# Minibinder design against a putative restriction endonuclease domain from Hyphomicrobiales

The site on this target, a putative restriction endonuclease domain-containing protein from Hyphomicrobiales, posed a problem of mixed chemistry. Its strands and loops placed leucines and valines, which favor burial, beside arginines and a lysine, which need water or polar partners.

Target sequence: MGIAEPGRMSADAFLDWLARQSERHELVDGFPVRLMAGAKQSHNVVTTNLVVVLAPSAKASGCRTTSSDTAVRTGSHSIRFPDVVVDCGPPDPSAREAANPTVVVEVASPGTSVVDLTDKLDEYRRHAAIRVIVLVEPDIVSVKVYRRIDAERWAVERYDTLDATIPVPEIDTAIAVADVYDTLEPAPAPRLRLVGGSQPGG

Starting minibinder, 84 residues: MISKFKAKNKEEYEKAVDKIEEYLEENPEADEYSKNNADLEIHYHEADDGIEYEIILEAVGDVDEEELKKLFEKFVEIVEKMQQ

Computed backbone of the complex, before any changes:
């Protein structure tokens, strides 16, 4: 099945193929890409903190909050696994993908290239159900929020201090930035953010 | 808003970044605006013949587009003066 199949793998075929794999993968433009192992503990703590913060109000809004293993179908040939998903669709315990991923969270990791993050963001913004995209740096106080205004437009919000609060009216809650970093000692946000990457891989 | 540049080497790139930081340090109103009303990033990558980079400035919240444009143009001006 894998790389021996002709052409680009569809999202449906990928989910069937993935069920037989022992390692985690995403589907990027029709090609299975193995996910890196060995996330830093700051990444894992931030991810857990966000589940703890989001889950009660998401549940009160009729949504479910999950981490790591919820597939989000971002196209006919693309599937991502965000670090946290708030799914406000009808519950289906047998489903392998989110029904309506209203909020998605990506927690930065050292292995993520600038190109991969840009591709993910573009895919999430084209997804009809996603209304909020949260990008979190685990080692500095930096949270960026992309919020859907309408079908084509998104607003950008930045939260760079521990005393800030991130409104999430889409699920009737707010995120205290201090809670995102609970038990951690992140560095302050730098004045000028430099985002590097190696080309030609990009 | 995006503007693209090329530095001959890492030293030239770092000088451009330093000049933008110096401008913000010396101009507290611009510094505060760039923190509260904008998202300023510099994206860069190594190329065969130097470092390609871009200055990206996006609005955060509801902003005066003319004021945002003036700030962006200042950053571009800083880098362009270094490349003369």
């Amino acid at each position: 099945m894998g790389i021996a199949e002709p052409g680009r793998m569809s999202a449906d075929a990928f989910l069937d193929w993935l069920a037989r794999q022992s390692e985690r993968h995403e589907l990027v433009d029709g090609f299975p890409v193995r996910l890196m192992a060995g996330a830093k503990q700051s990444h894992n703590v931030v991810t857990t903190n966000l589940v703890v913060v989001l889950a009660p109000s998401a549940k009160a809004s009729g949504c479910r909050t999950t981490s790591s293993d919820t597939a989000v179908r971002t196209g006919s040939h693309s599937i991502r696994f965000p670090d946290v998903v708030v799914d406000c669709g009808p519950p289906d315990p047998s489903a392998r993908e989110a029904a309506n991923p209203t909020v998605v969270v990506e927690v930065a990791s050292p292995g993520t290239s600038v190109v991969d993050l840009t591709d993910k963001l573009d895919e999430y913004r084209r997804h009809a159900a996603i209304r909020v995209i949260v990008l979190v740096e685990p080692d500095i106080v930096s949270v960026k929020v992309y919020r859907r205004i309408d079908a084509e437009r998104w607003a950008v919000e930045r939260y760079d201090t521990l005393d800030a609060t991130i409104p999430v009216p889409e699920i009737d809650t707010a995120i205290a930035v201090a809670d995102v970093y609970d038990t951690l000692e992140p560095a302050p946000a730098p004045r000028l953010r430099l985002v590097g990457g190696s080309q030609p891989g990009g | 808003m995006i503007s693209k540049f090329k530095a001959k080497n890492k030293e030239e790139y770092e000088k451009a970044v330093d000049k933008i930081e110096e401008y913000l340090e010396e101009n507290p109103e611009a510094d505060e605006y760039s923190k509260n009303n904008a998202d300023l990033e510099i994206h860069y990558h190594e190329a065969d013949d130097g470092i390609e980079y871009e200055i990206i400035l996006e609005a955060v919240g509801d902003v005066d587009e003319e004021e945002l444009k003036k700030l962006f143009e200042k950053f571009v001006e800083i880098v362009e003066k270094m490349q003369q």

In the starting design, binder strand 2 paired with the target backbone at R193, V195 and G197, while helices 1 and 2 met target R191, L192 and L194. Residues numbered above 100 belong to the target throughout, and all mutations were in the binder. Every structure and binding outcome described here came from computation, not measurement. Each candidate was made from and compared with the current lead, initially the starting design.

(1) E21D, in helix 1, was predicted to be neutral. The shorter acid still rested against target L192 and added a salt bridge to R191, while binder K35 no longer sat close to that like charge. These apparently favorable changes brought no clear advantage, and E21 was retained.

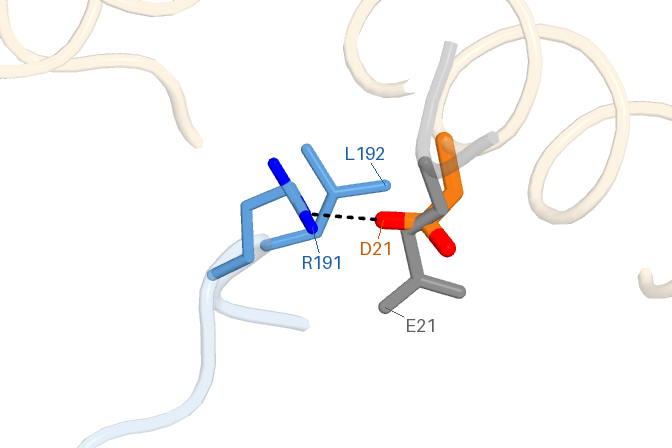
E21D beside target R191 and L192, with the old side chain in gray, the new one in orange and target residues in blue. These views use one predicted model apiece and draw its polar contacts as dashes; some don't hold up in repeat predictions, and the text doesn't count them.

(2) E41R, in strand 2, was expected to hurt binding and was dropped. The glutamate had formed salt bridges with target K144 and R193, whereas the arginine variant could not be placed reliably on the target. Repulsion from those two basic residues was a likely cause.

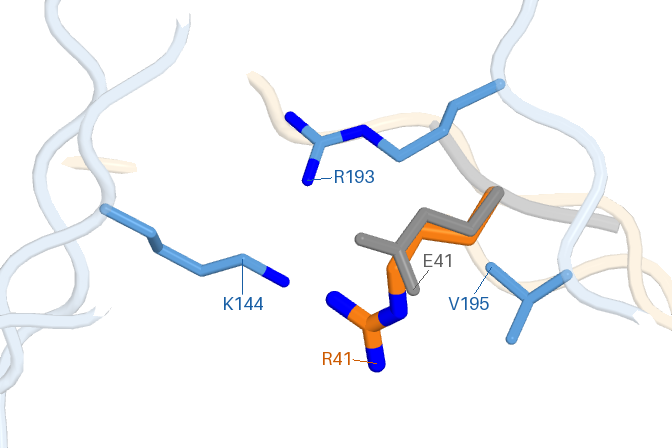
E41R overlaid on the current lead's pose, with target K144, R193 and V195.

(3) D31E+A38L+E58K underperformed in silico and was set aside. In the current lead, D31 in helix 2 paired with target R191, A38 in strand 2 hydrogen-bonded through its backbone to R158, and E58 in strand 3 grazed V156. The candidate had no well-defined binding mode. Added bulk or positive charge may have suited this basic surface poorly, but no single mutation could be blamed.

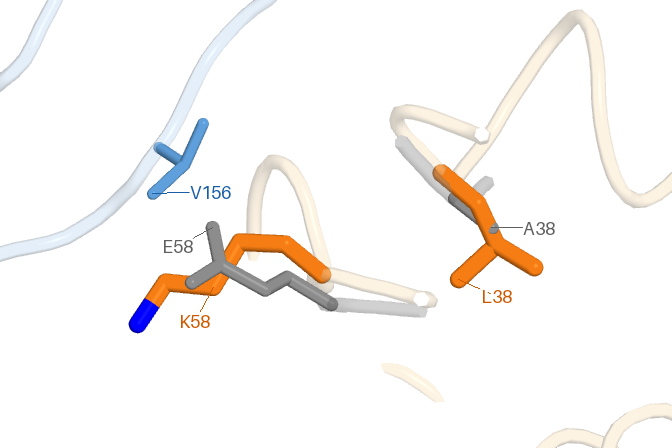
E58K and A38L overlaid on the current lead's pose, with target V156.

(4) I42W+H45T, both in strand 2, was predicted to be strongly deleterious and was rejected. I42 had lain against target L192 and L194 while its backbone paired with R193 and V195; H45 had only brushed G197 and Q199. No dependable complex emerged. Tryptophan plausibly crowded the strand pairing, although its effect was not separated from that of H45T.

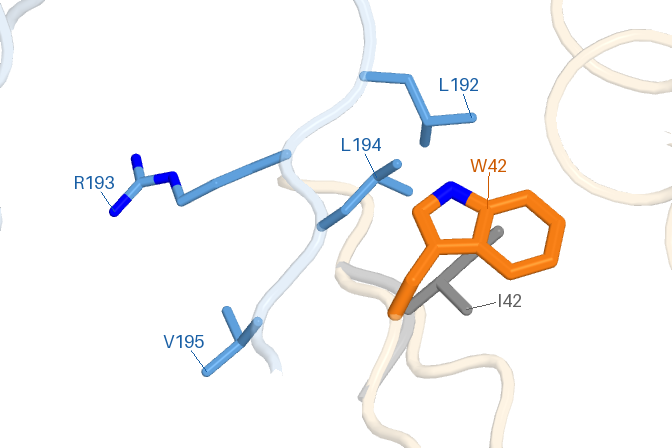
I42W superimposed on the current lead's pose, with target L192, R193, L194 and V195.

(5) Y13R+E25P+V60Y underperformed by a wide margin in silico, leaving the current lead in place. In helix 1, Y13 had skimmed target L194 and E25 had formed a salt bridge with R191, while loop residue V60 had leaned on E157. The candidate's placement was uncertain. Proline could have distorted the helix, but the new charge at 13 and the larger ring at 60 were also possible causes.

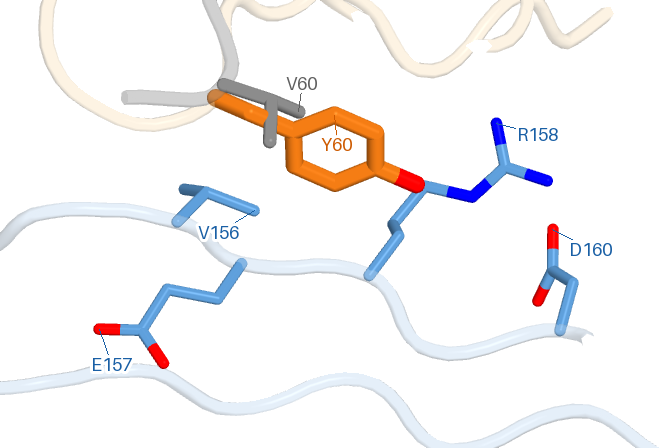
V60Y overlaid on the current lead's pose, with target V156, E157, R158 and D160.

(6) E41T was expected to make little difference and was not carried forward. This strand 2 position exchanged its salt bridges to target K144 and R193 for contact with V195, and binder E58 took up a bridge to K144. Together with E41R, this suggested that position 41 could spare its acid, perhaps because E58 compensated, but did not readily accept a long, positive side chain.

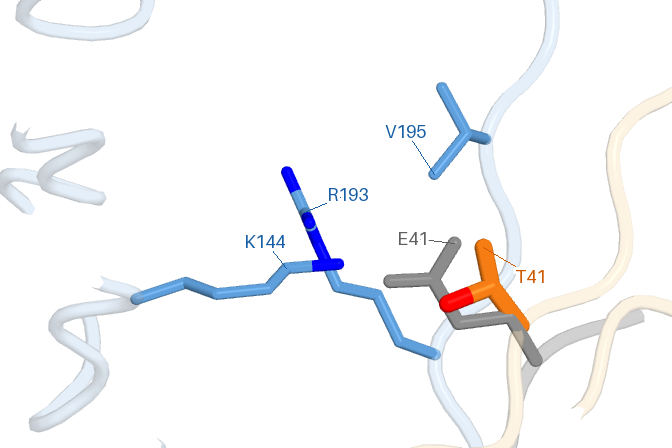
E41T with target K144, R193 and V195.

(7) For L24Y+E25W, in helix 1, the prediction was strongly deleterious, and neither mutation was kept. Both original residues had engaged target R191, the leucine by packing and the glutamate by charge. The modelling yielded no trustworthy arrangement for the candidate, possibly because two adjacent aromatic rings were too bulky around that arginine.

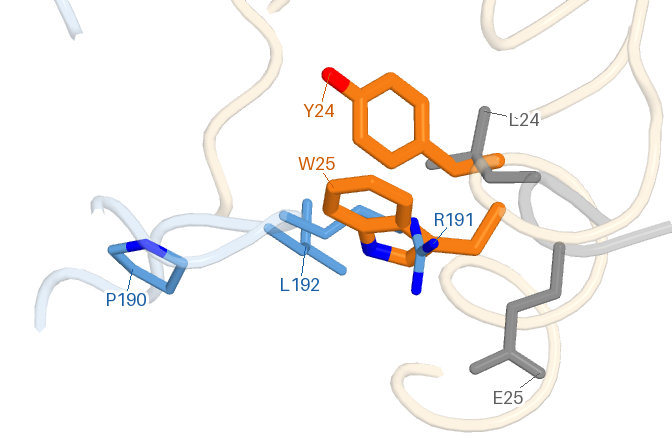
L24Y and E25W superimposed on the current lead's pose, with target P190, R191 and L192.

(8) E54Y, in strand 3, outperformed the starting design in silico and became the current lead. The glutamate had lacked a consistent partner, whereas tyrosine packed against target V114, probably helping by covering a nonpolar patch on a target helix. Binder E58 also gained a salt bridge to K144 and contact with Y146, although binder L24 and Y44 lost their packing on R191 and L194, respectively.

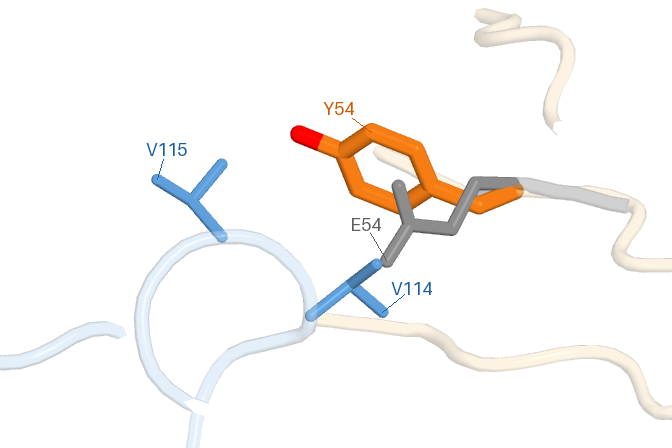
E54Y with target V114 and V115, the earlier binder overlaid on the new pose.

(9) L24F+Y44W was predicted to be beneficial, and both mutations were adopted. In helix 1, position 24 went from marginal contact with target R191 to no persistent contact. In strand 2, W44 preserved the backbone hydrogen bonds to V195 and G197 and the packing on G196, but gave up packing on V195. These contacts did not explain the gain.

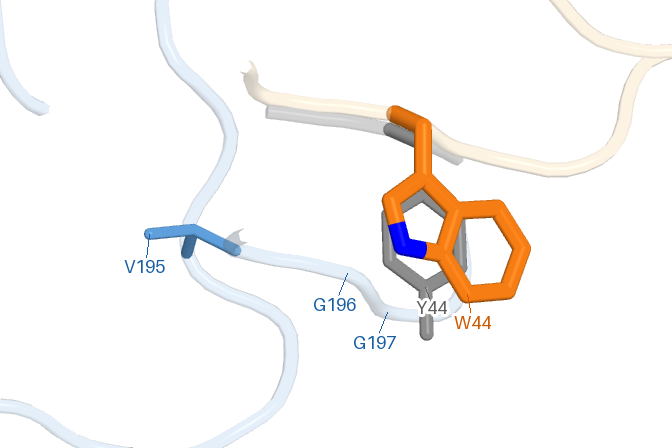
Y44W with target V195, G196 and G197.

(10) K6H+K35E performed on a par with the current lead in silico and was not adopted. Position 6, in strand 1, had no regular target partner in either form. In helix 2, E35 replaced a like-charge approach to target R191 with a salt bridge and made a backbone hydrogen bond to R158, but it lay near the acidic D160. One repulsion may simply have replaced another.

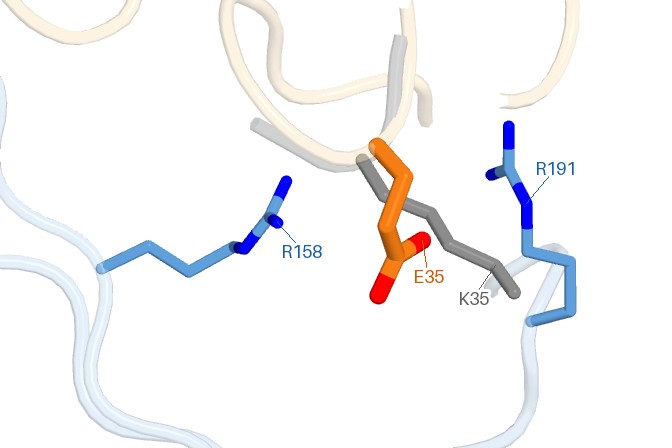
K35E with target R158 and R191.

(11) H43Y+G61I was expected to hurt substantially and was discarded. In strand 2, Y43 kept the contacts with target V114 and V195 and added L117. In the loop, I61 reached I149 and A155, but the backbone hydrogen bonding between G61 and target V156 disappeared, as did the packing of binder V60 on V156. The branched residue may have displaced the loop at a cost that new nonpolar contacts could not repay, though neither mutation was tested alone.

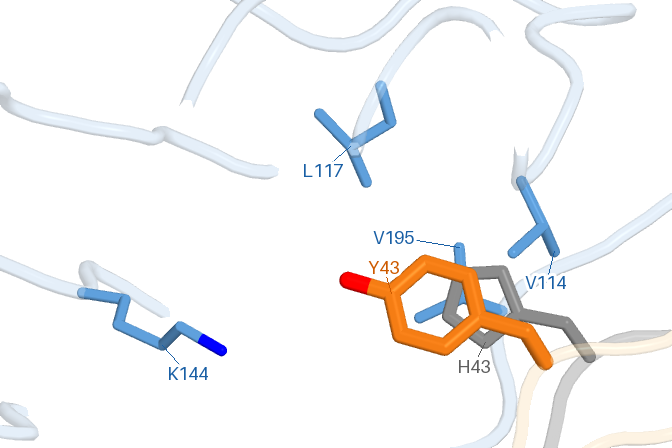
H43Y with target V114, L117, K144 and V195.

(12) I42L, in strand 2, underperformed in silico, so isoleucine stayed. Leucine maintained the backbone pairing with target R193 and V195 but lost the packing on L192 and L194, while binder E46 gained contact with S198. Because the two side chains are isomers, the result pointed to a need for shape as well as hydrophobicity, consistent with the earlier candidate containing I42W.

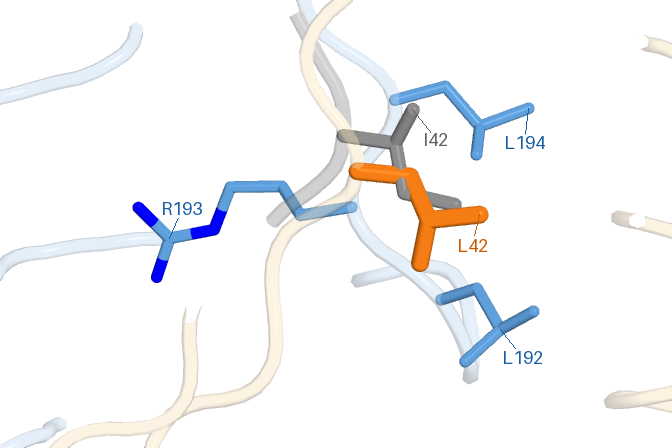
I42L with target L192, R193 and L194.

(13) D39K+L40Y+V60A was predicted to be highly deleterious and went no further. In strand 2, D39 had formed a salt bridge with target K144 and lain against R158, and L40 had contacted L192; loop residue V60 had covered V156. No reliable pose was found. Charge reversal, crowding at 40 and lost packing at 60 could each have contributed.

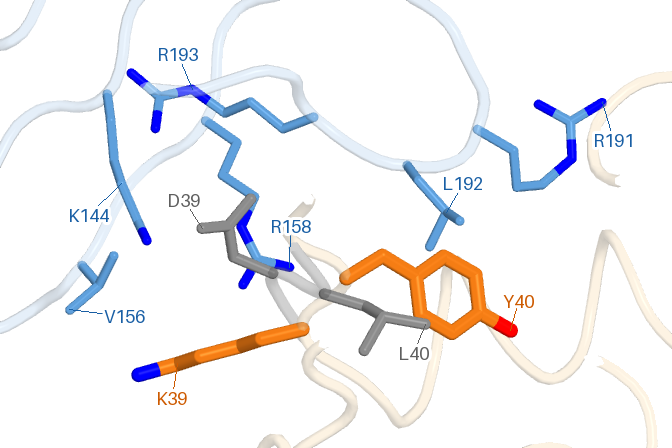
D39K and L40Y overlaid on the current lead's pose, with target K144, V156, R158, R191, L192 and R193.

(14) E25D+L68H was expected to help and became the current lead. By this stage, E25 in helix 1 no longer held a steady target contact, and aspartate restored the salt bridge to R191. Binder E21 gained a salt bridge and a backbone hydrogen bond to the same arginine, K35 stopped packing on it, and S34 gained a backbone hydrogen bond to target R158. Position 68, in helix 3, made no lasting contact before or after. Better charge pairing around R191 was the likelier explanation, but a contribution from L68H could not be excluded.

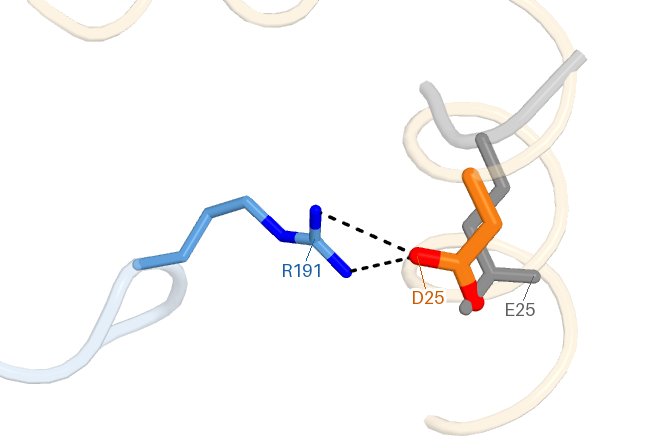
E25D with target R191.

(15) Y13F+F24L+S34N outperformed the current lead in silico and replaced it. In helix 1, position 13 still only grazed target L194, and the restored L24 packed against R191, as F24 had by then come to do. In helix 2, N34 hydrogen-bonded to the backbone of R191, replacing the backbone bond from S34 to R158. Binder L40 also gained backbone pairing with target R193. This longer strand pairing may have underlain the gain, which could not be assigned to one mutation.

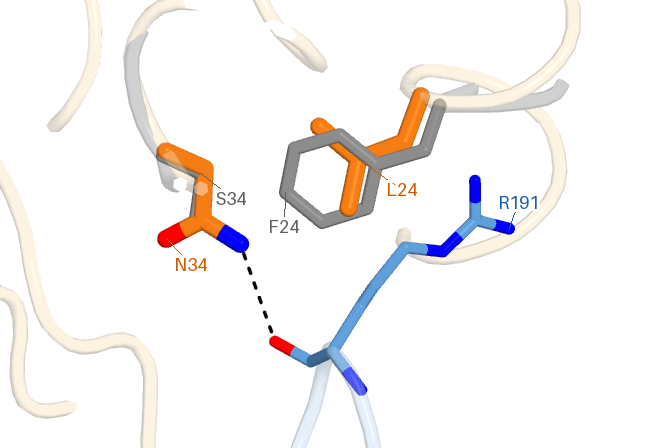
S34N and F24L with target R191.

Candidate 15 was the best design overall, differing from the start by Y13F+E25D+S34N+Y44W+E54Y+L68H. It far outperformed the starting design in silico, and its interface was predicted with confidence.

Final sequence: MISKFKAKNKEEFEKAVDKIEEYLDENPEADEYNKNNADLEIHWHEADDGIEYYIILEAVGDVDEEEHKKLFEKFVEIVEKMQQ

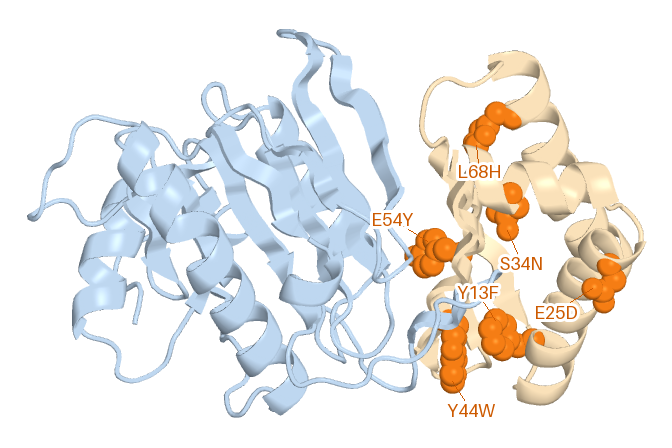
The final complex, with the target in pale blue, the binder in pale orange and side chains that differ from the start as orange spheres.

The predictions favored a binder strand that paired with target R193, V195 and G197 through the backbones of L40, I42, W44 and E46. Nonpolar binder residues V17, I20, L40 and I42 covered target L192 and L194, with isoleucine preferred over leucine at 42. Tyrosine at 54, which joined H43 and I56 on target V114, gave the only gain traced to a single mutation. Acids matched the surrounding positive charge: binder E21, D25 and D31 met R191, whose backbone also bonded to the polar N34, and D39, E41 and E58 met K144, although threonine was tolerated at 41. A small valine–glycine pair at 60 and 61 held the binder loop against target V156.

The predictions disfavored arginine at binder position 41. With less certainty, because the mutations came in combinations, they also argued against lysine at 39 or 58, large aromatics at 40 or 42, proline or tryptophan at 25, and replacement of V60 or G61. Extra contacts alone were not enough to improve predicted binding, particularly when they came at the expense of backbone pairing.